# Stepwise substitutions in a nanobody against a putative pre-16S rRNA nuclease

The target is a bacterial putative pre-16S rRNA nuclease.

Target sequence: MSRIEIDEFIKNLNKDAVLLCLDVGTKTIGLATGNLTSYTGSSLKTIRRTKFSLDYKALNDVIEDFNITALVIGYPLNMDGTENRQCQSVRDFARELENRGLRLPYLFWDERLSTDSVDRYLDESVSKRKAKEKGIVDAFAAQLILERVLNVIQEKHIA

Starting nanobody, numbered sequentially like the target: DVQLVESGGGLVHPGGSLRLSCAASGRTFSTYAIGWFRQAPGKDREFVAAIFPYGDDAYYADSVQGRFTISRDNDKNSVYLQMNSLKPEDTAVYYCAASRNIIDLYLGVGKIYWGRGTQVTVSS

All structures and effects on binding described here come from computation rather than experiment.

## Step 1: F52→G and Y59→D

Both positions are in the nanobody's CDR2. F52 rests against target L44, K45, I136 and A139, while Y59 lies along target K134 and I136.

The pair is predicted to weaken binding greatly, and the starting design remains the running best. The variant has no reliable pose from which to read contacts. Stripping both aromatic rings from around target I136 probably costs hydrophobic burial, though the two effects cannot be separated.

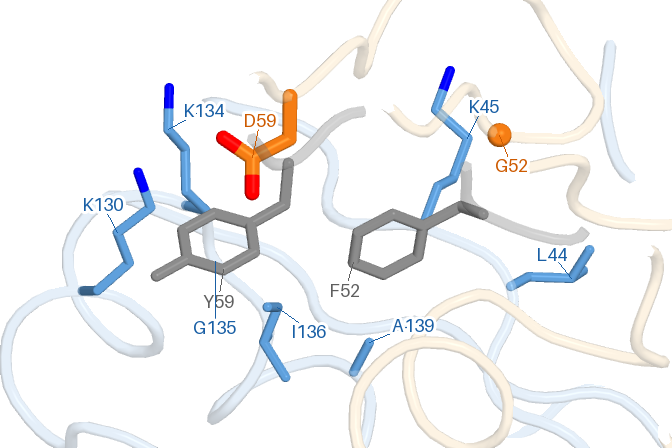
F52→G and Y59→D near target L44, K45, K134, I136 and A139, with old side chains in gray, new ones in orange and target residues in blue. The close-ups each come from a single predicted structure, whose polar contacts are dashed; a bond that most other predictions lack is treated as absent in the text.

## Step 2: D104→S

In CDR3, D104 forms a hydrogen bond with target Y121.

Serine here is predicted to impair binding, so it is set aside. S104 only grazes Y121, although nanobody N101 picks up a hydrogen bond to target Q143. The shorter side chain's loss of the Y121 bond may explain the cost in this background.

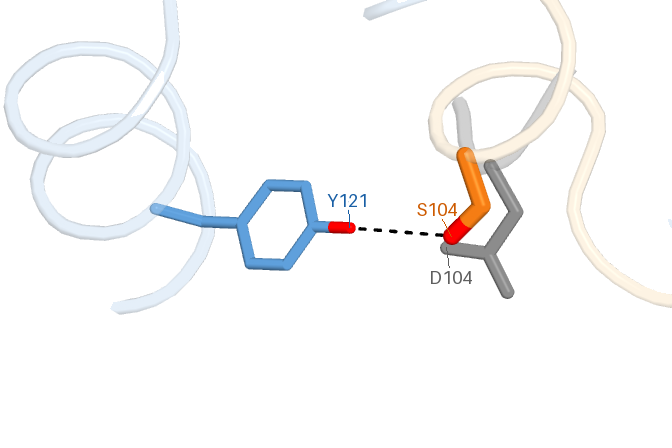
D104→S beside target Y121.

## Step 3: D57→E

D57, in CDR2, makes only marginal contact with target K45 and T46.

Lengthening it to glutamate is predicted to diminish binding, and the running best is unchanged. No dependable pose emerges. The charge is the same and the old contacts are faint, so they offer no clear explanation.

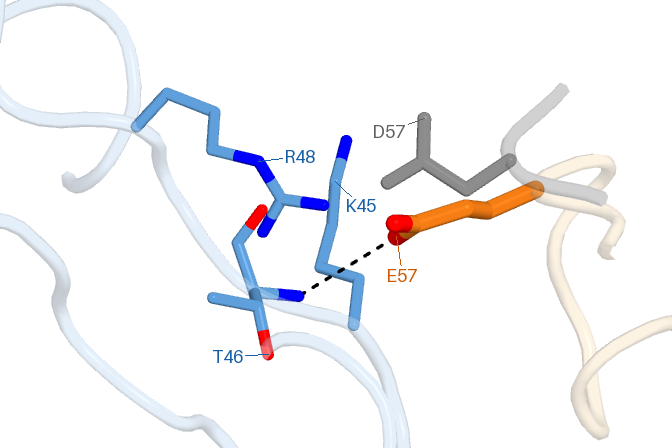
D57→E near target K45, T46 and R48.

## Step 4: F52→I and Y54→K

F52 covers the target patch of L44, K45, I136 and A139. Its CDR2 neighbor Y54 shares a backbone hydrogen bond with target L44, lies against L44, K45, V62, D65 and F66, and also hydrogen-bonds to D65.

Together these substitutions are predicted to impair binding severely, and neither is kept. The variant cannot be placed with confidence. Isoleucine may fill the pocket less well than a flat ring, or lysine may be repelled by target K45. Both variants that replace F52 fare badly, but each carries a second change.

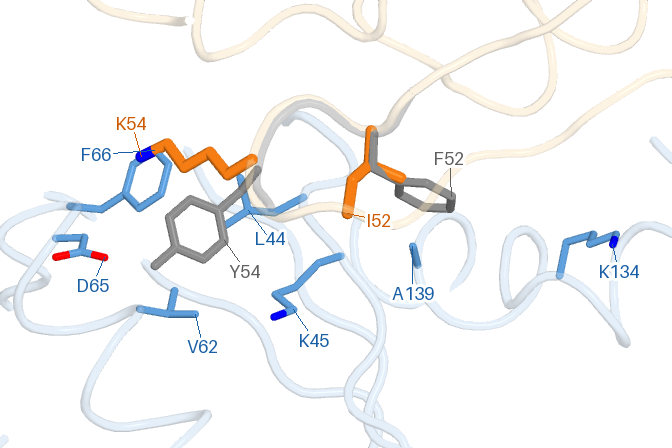
F52→I and Y54→K, with the variant overlaid on the earlier design's pose, near target L44, K45, D65, F66 and A139.

## Step 5: I102→N

I102, in CDR3, nestles against target S43 and I136.

This single substitution is predicted to weaken binding sharply and is dropped. Again there is no trustworthy pose. Asparagine is close to isoleucine in size but polar, so the likely problem is an amide where target I136 favors a hydrocarbon partner.

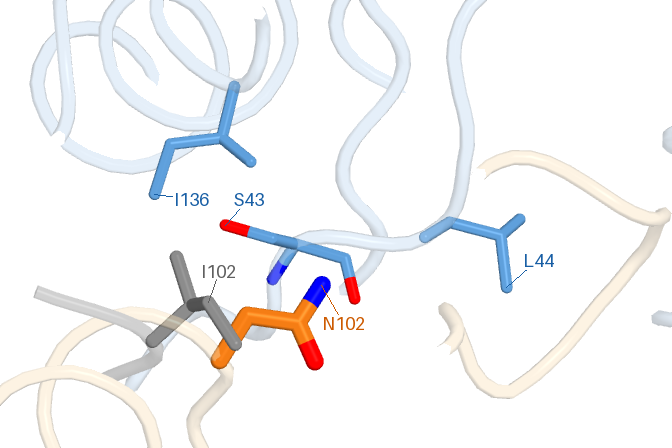
I102→N near target S43, L44 and I136.

## Step 6: Y59→P and D104→S

Y59 of CDR2 contacts target K134 and I136, and D104 of CDR3 hydrogen-bonds to target Y121.

The combination is predicted to strengthen binding greatly and becomes the running best. P59 retains contact with K134 and I136, while S104 hardly reaches Y121. Elsewhere, nanobody R100 meets target T40 and nanobody V109 meets Y121.

Since D104→S alone is unfavorable, the comparison points to proline, either by itself or in concert with serine. Its compact ring may preserve nonpolar contact while restraining the backbone.

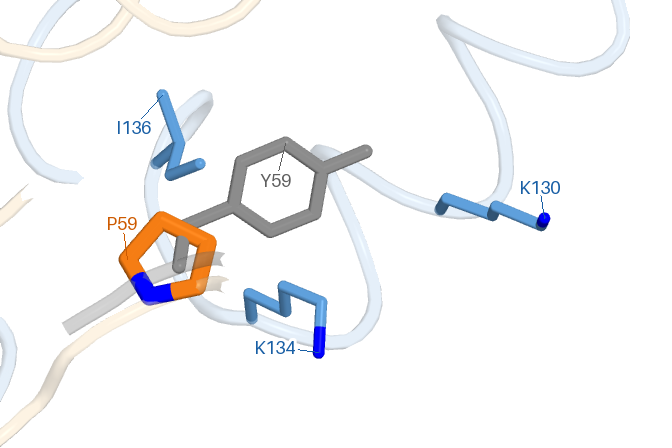
Y59→P near target K130, K134 and I136.

## Step 7: Y54→A and V109→K

Y54 has its backbone hydrogen bond to target L44 and spreads its side chain toward V62, D65 and F66. V109, in CDR3, leans on target Y121.

These substitutions are predicted to boost binding, and both join the running best. A54 keeps the backbone bond and contact with K45, giving up the tyrosine's wider reach. K109 still touches Y121 and adds a salt bridge to target E124, while nanobody F52 regains contact with L44.

The large ring at 54 thus appears dispensable here. The gain could come from easier seating of CDR2, the new charge pair or both.

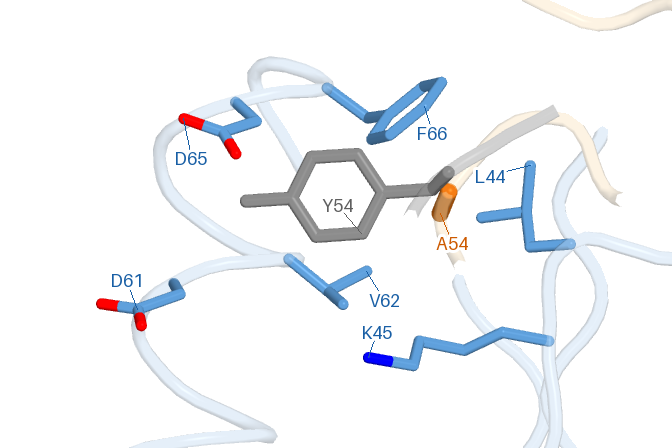
Y54→A near target L44, K45, V62, D65 and F66.

## Step 8: S30→R

S30, in CDR1, just brushes target F66.

Arginine is predicted to improve binding and is carried forward. R30 settles against F66, and nanobody L107 regains contact with target L122. A long side chain probably covers aromatic surface that serine can scarcely reach.

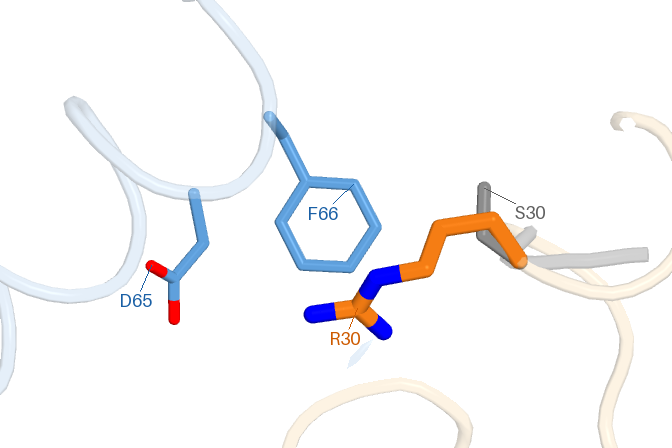
S30→R near target D65 and F66.

## Step 9: T31→Q and N101→Y

In the running best, T31 of CDR1 sits against target T33 and F66, and N101 of CDR3 against target F140.

Enlarging both is predicted to diminish binding substantially, so neither change stays. Q31 has a backbone hydrogen bond to target S42. Y101 touches F140, Q143 and E147 and hydrogen-bonds to E147. However, nanobody R30 leaves F66, and nanobody R100 loses its packing with target T40 and S42. The larger residues may be displacing their neighbors at a cost that outweighs the new contacts.

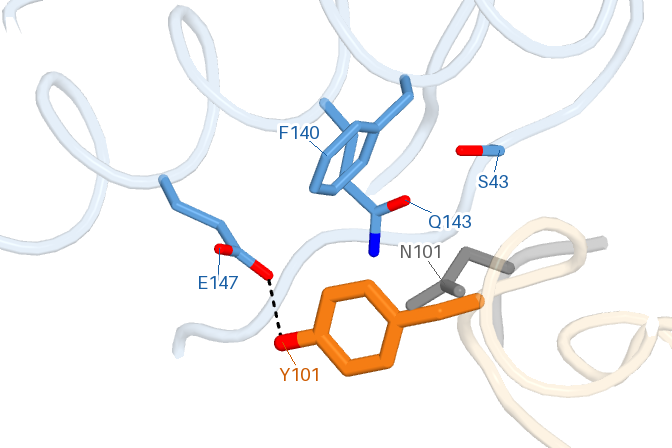
N101→Y near target S43, F140, Q143 and E147.

## Step 10: T31→R

This time T31, with its contacts to target T33 and F66, changes alone.

The substitution is predicted to weaken binding, and threonine stays. R31 merely skims target T33, N35 and S42, and nanobody R30 again loses F66. Seeing that loss with both glutamine and arginine suggests that a compact residue at 31 helps hold CDR1 in place.

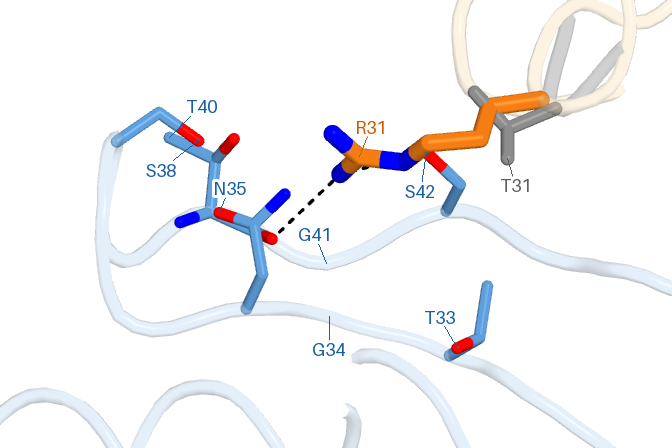
T31→R near target T33, N35 and S42.

## Step 11: R30→S and P53→L

R30 lies on target F66, while P53 of CDR2 fits against target S43 and L44.

The pair is predicted to impair binding heavily and is discarded. S30 has no stable contact. L53 touches L44 and forms a backbone hydrogen bond with it, but no longer packs against S43. Nanobody T31 trades F66 for a backbone bond to S42, Y106 gains target K134, and L107 loses target L122.

Undoing step 8 probably accounts for part of the drop. Removing proline may also loosen CDR2, although that change is not tested alone.

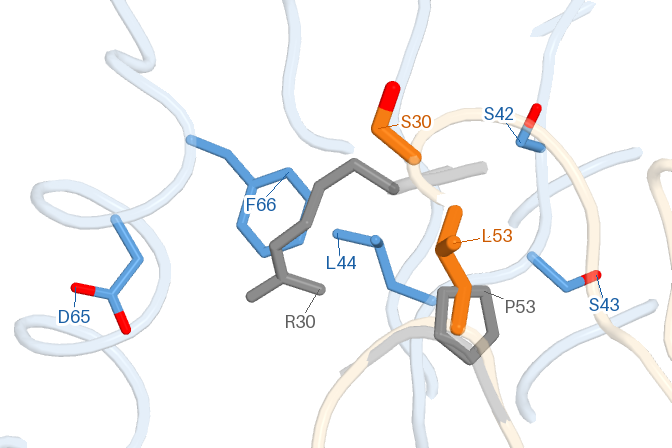
R30→S and P53→L near target S43, L44 and F66.

## Step 12: I102→N and L107→P

Within CDR3, I102 now contacts target I136, and L107 contacts target Y121 and L122.

Changing both is predicted to diminish binding, leaving the running best as it is. N102 touches S43 and I136 and hydrogen-bonds to S43 and the I136 backbone. P107 shifts to target V126, and nanobody N101 bonds to target Q143. Meanwhile, nanobody F52 loses L44, K45 and A139.

In line with step 5, polar bonds seem a poor exchange for hydrophobic packing, though the proline may contribute too.

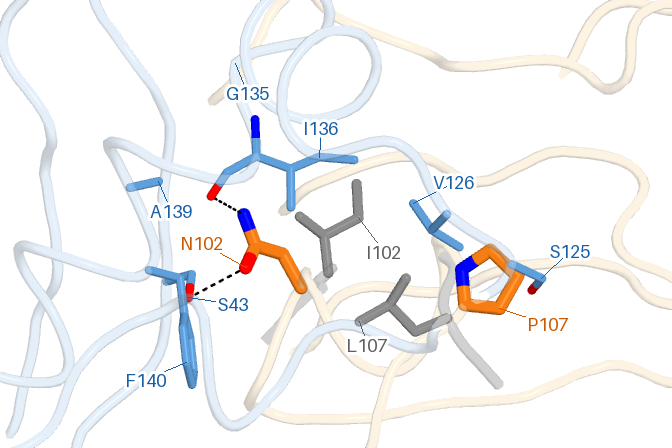
I102→N and L107→P near target S43, V126, I136 and A139.

## Step 13: A54→G and Y106→P

A54 has its backbone bond to target L44 and now touches L44, K45 and F66. Y106, in CDR3, covers target A131 and I136.

These substitutions are predicted to weaken binding by a wide margin, and both are rejected. G54 keeps only the backbone bond, P106 hardly meets I136, and nanobody L107 loses target L122. Both sites shed nonpolar surface and change their backbone preferences, so either could be responsible.

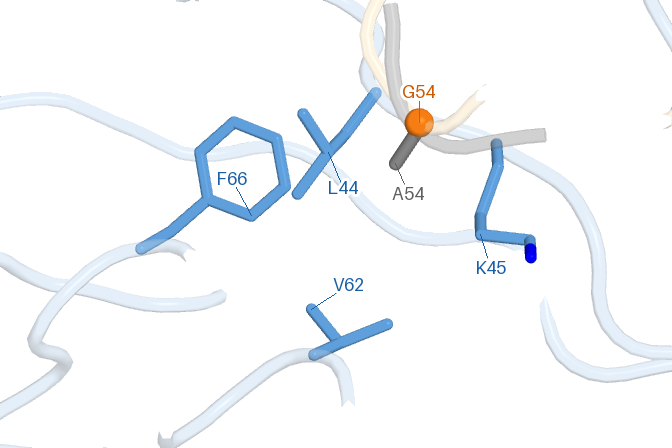
A54→G near target L44, K45, V62 and F66.

## Step 14: D57→Q

In the running best, D57 forms a salt bridge with target R48.

Glutamine is predicted to leave binding about the same, so aspartate is retained. Q57 hydrogen-bonds to the backbone of target T46. Nanobody Y106 gains target K134, and K109 makes a backbone hydrogen bond to target Y121. The salt bridge appears replaceable, perhaps because the other contacts offset its loss.

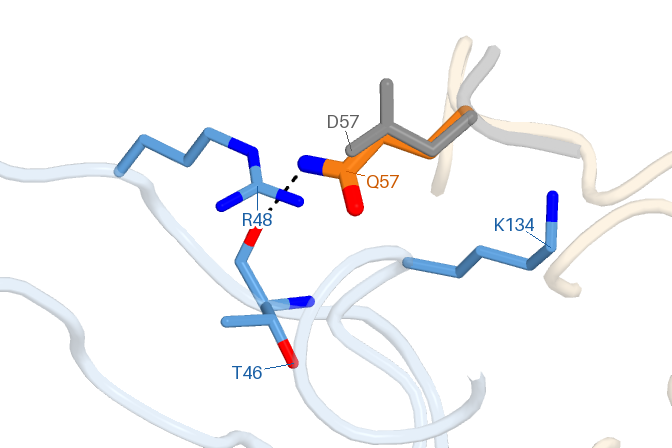
D57→Q near target T46, R48 and K134.

## Step 15: G55→R and I102→V

G55, in CDR2, only grazes target L44 and K45. I102 rests on target I136.

The two changes are predicted to impair binding and are not adopted. R55 finds no steady partner, whereas V102 still touches I136. Nanobody D56 gains contact with target K45, and N101 bonds to target Q143. The contacts do not explain the drop well. Valine may bury less surface, or the loop may need glycine's flexibility.

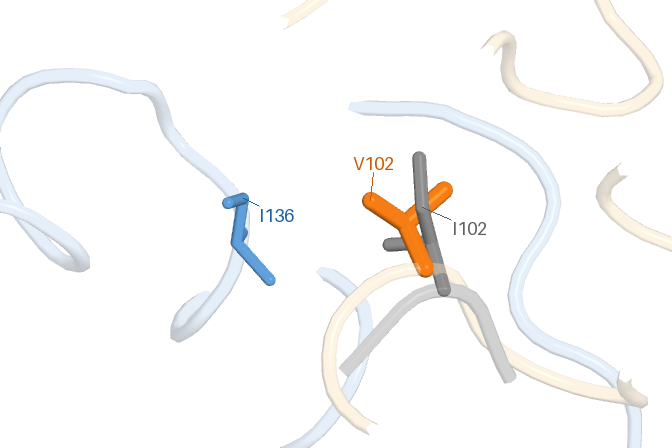
I102→V beside target I136.

## Step 16: D57→E and L107→I

D57 pairs with target R48, and L107 lies against target Y121 and L122.

This conservative pair is predicted to leave binding essentially unchanged, so the running best stands. E57 preserves the salt bridge. I107 keeps Y121 and exchanges L122 for V126, while nanobody K109 loses its hydrogen bond to the Y121 backbone. Similar chemistry plausibly gives a similar fit. The contrast with step 3 suggests that the effect of D57→E depends on the surrounding sequence.

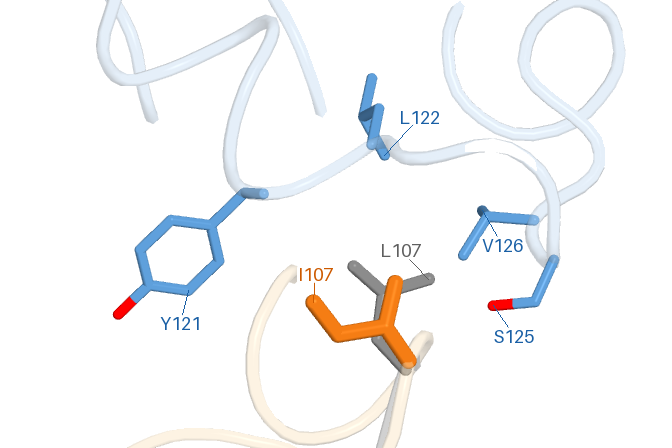
L107→I near target Y121, L122 and V126.

## The overall best design

The best design comes from step 8 and carries S30→R, Y54→A, Y59→P, D104→S and V109→K. It has a confidently modelled interface and is predicted to bind much more strongly than the starting nanobody.

Its sequence: DVQLVESGGGLVHPGGSLRLSCAASGRTFRTYAIGWFRQAPGKDREFVAAIFPAGDDAPYADSVQGRFTISRDNDKNSVYLQMNSLKPEDTAVYYCAASRNIISLYLGKGKIYWGRGTQVTVSS

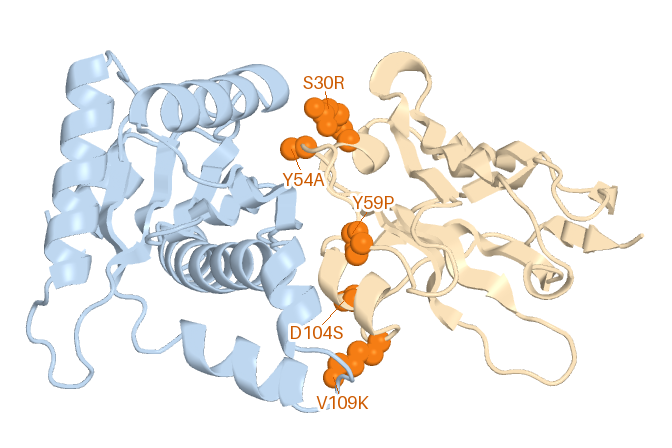
The whole final complex, with the target in pale blue, the nanobody in pale orange and side chains that differ from the start as orange spheres.

## What this target wants from a binder

The predictions favor hydrophobic coverage around target I136, supplied by nanobody F52, P59, I102, I103 and Y106. The clearest evidence supports keeping 102 nonpolar and, alongside S104, placing proline at 59. Support for aromatic rings at 52 and 106 comes only from paired substitutions. Nanobody I103 and L107 extend the nonpolar surface to target Y121 and L122, with K109 also against Y121.

Along the target's S43–K45 strand, the favored design uses backbone hydrogen bonds from nanobody A54 and R100, with compact P53 alongside. Target F66 suits a long arginine at nanobody position 30 beside a small threonine at 31. Nanobody D57 and D62 pair with target R48 and K130, although 57 also tolerates glutamine in this background.

The predictions argue against asparagine at 102, long side chains at 31, and paired changes that strip side chains from 52 and 59 or from 54 and 106. Added hydrogen bonds tend not to pay when existing packing is lost along the way.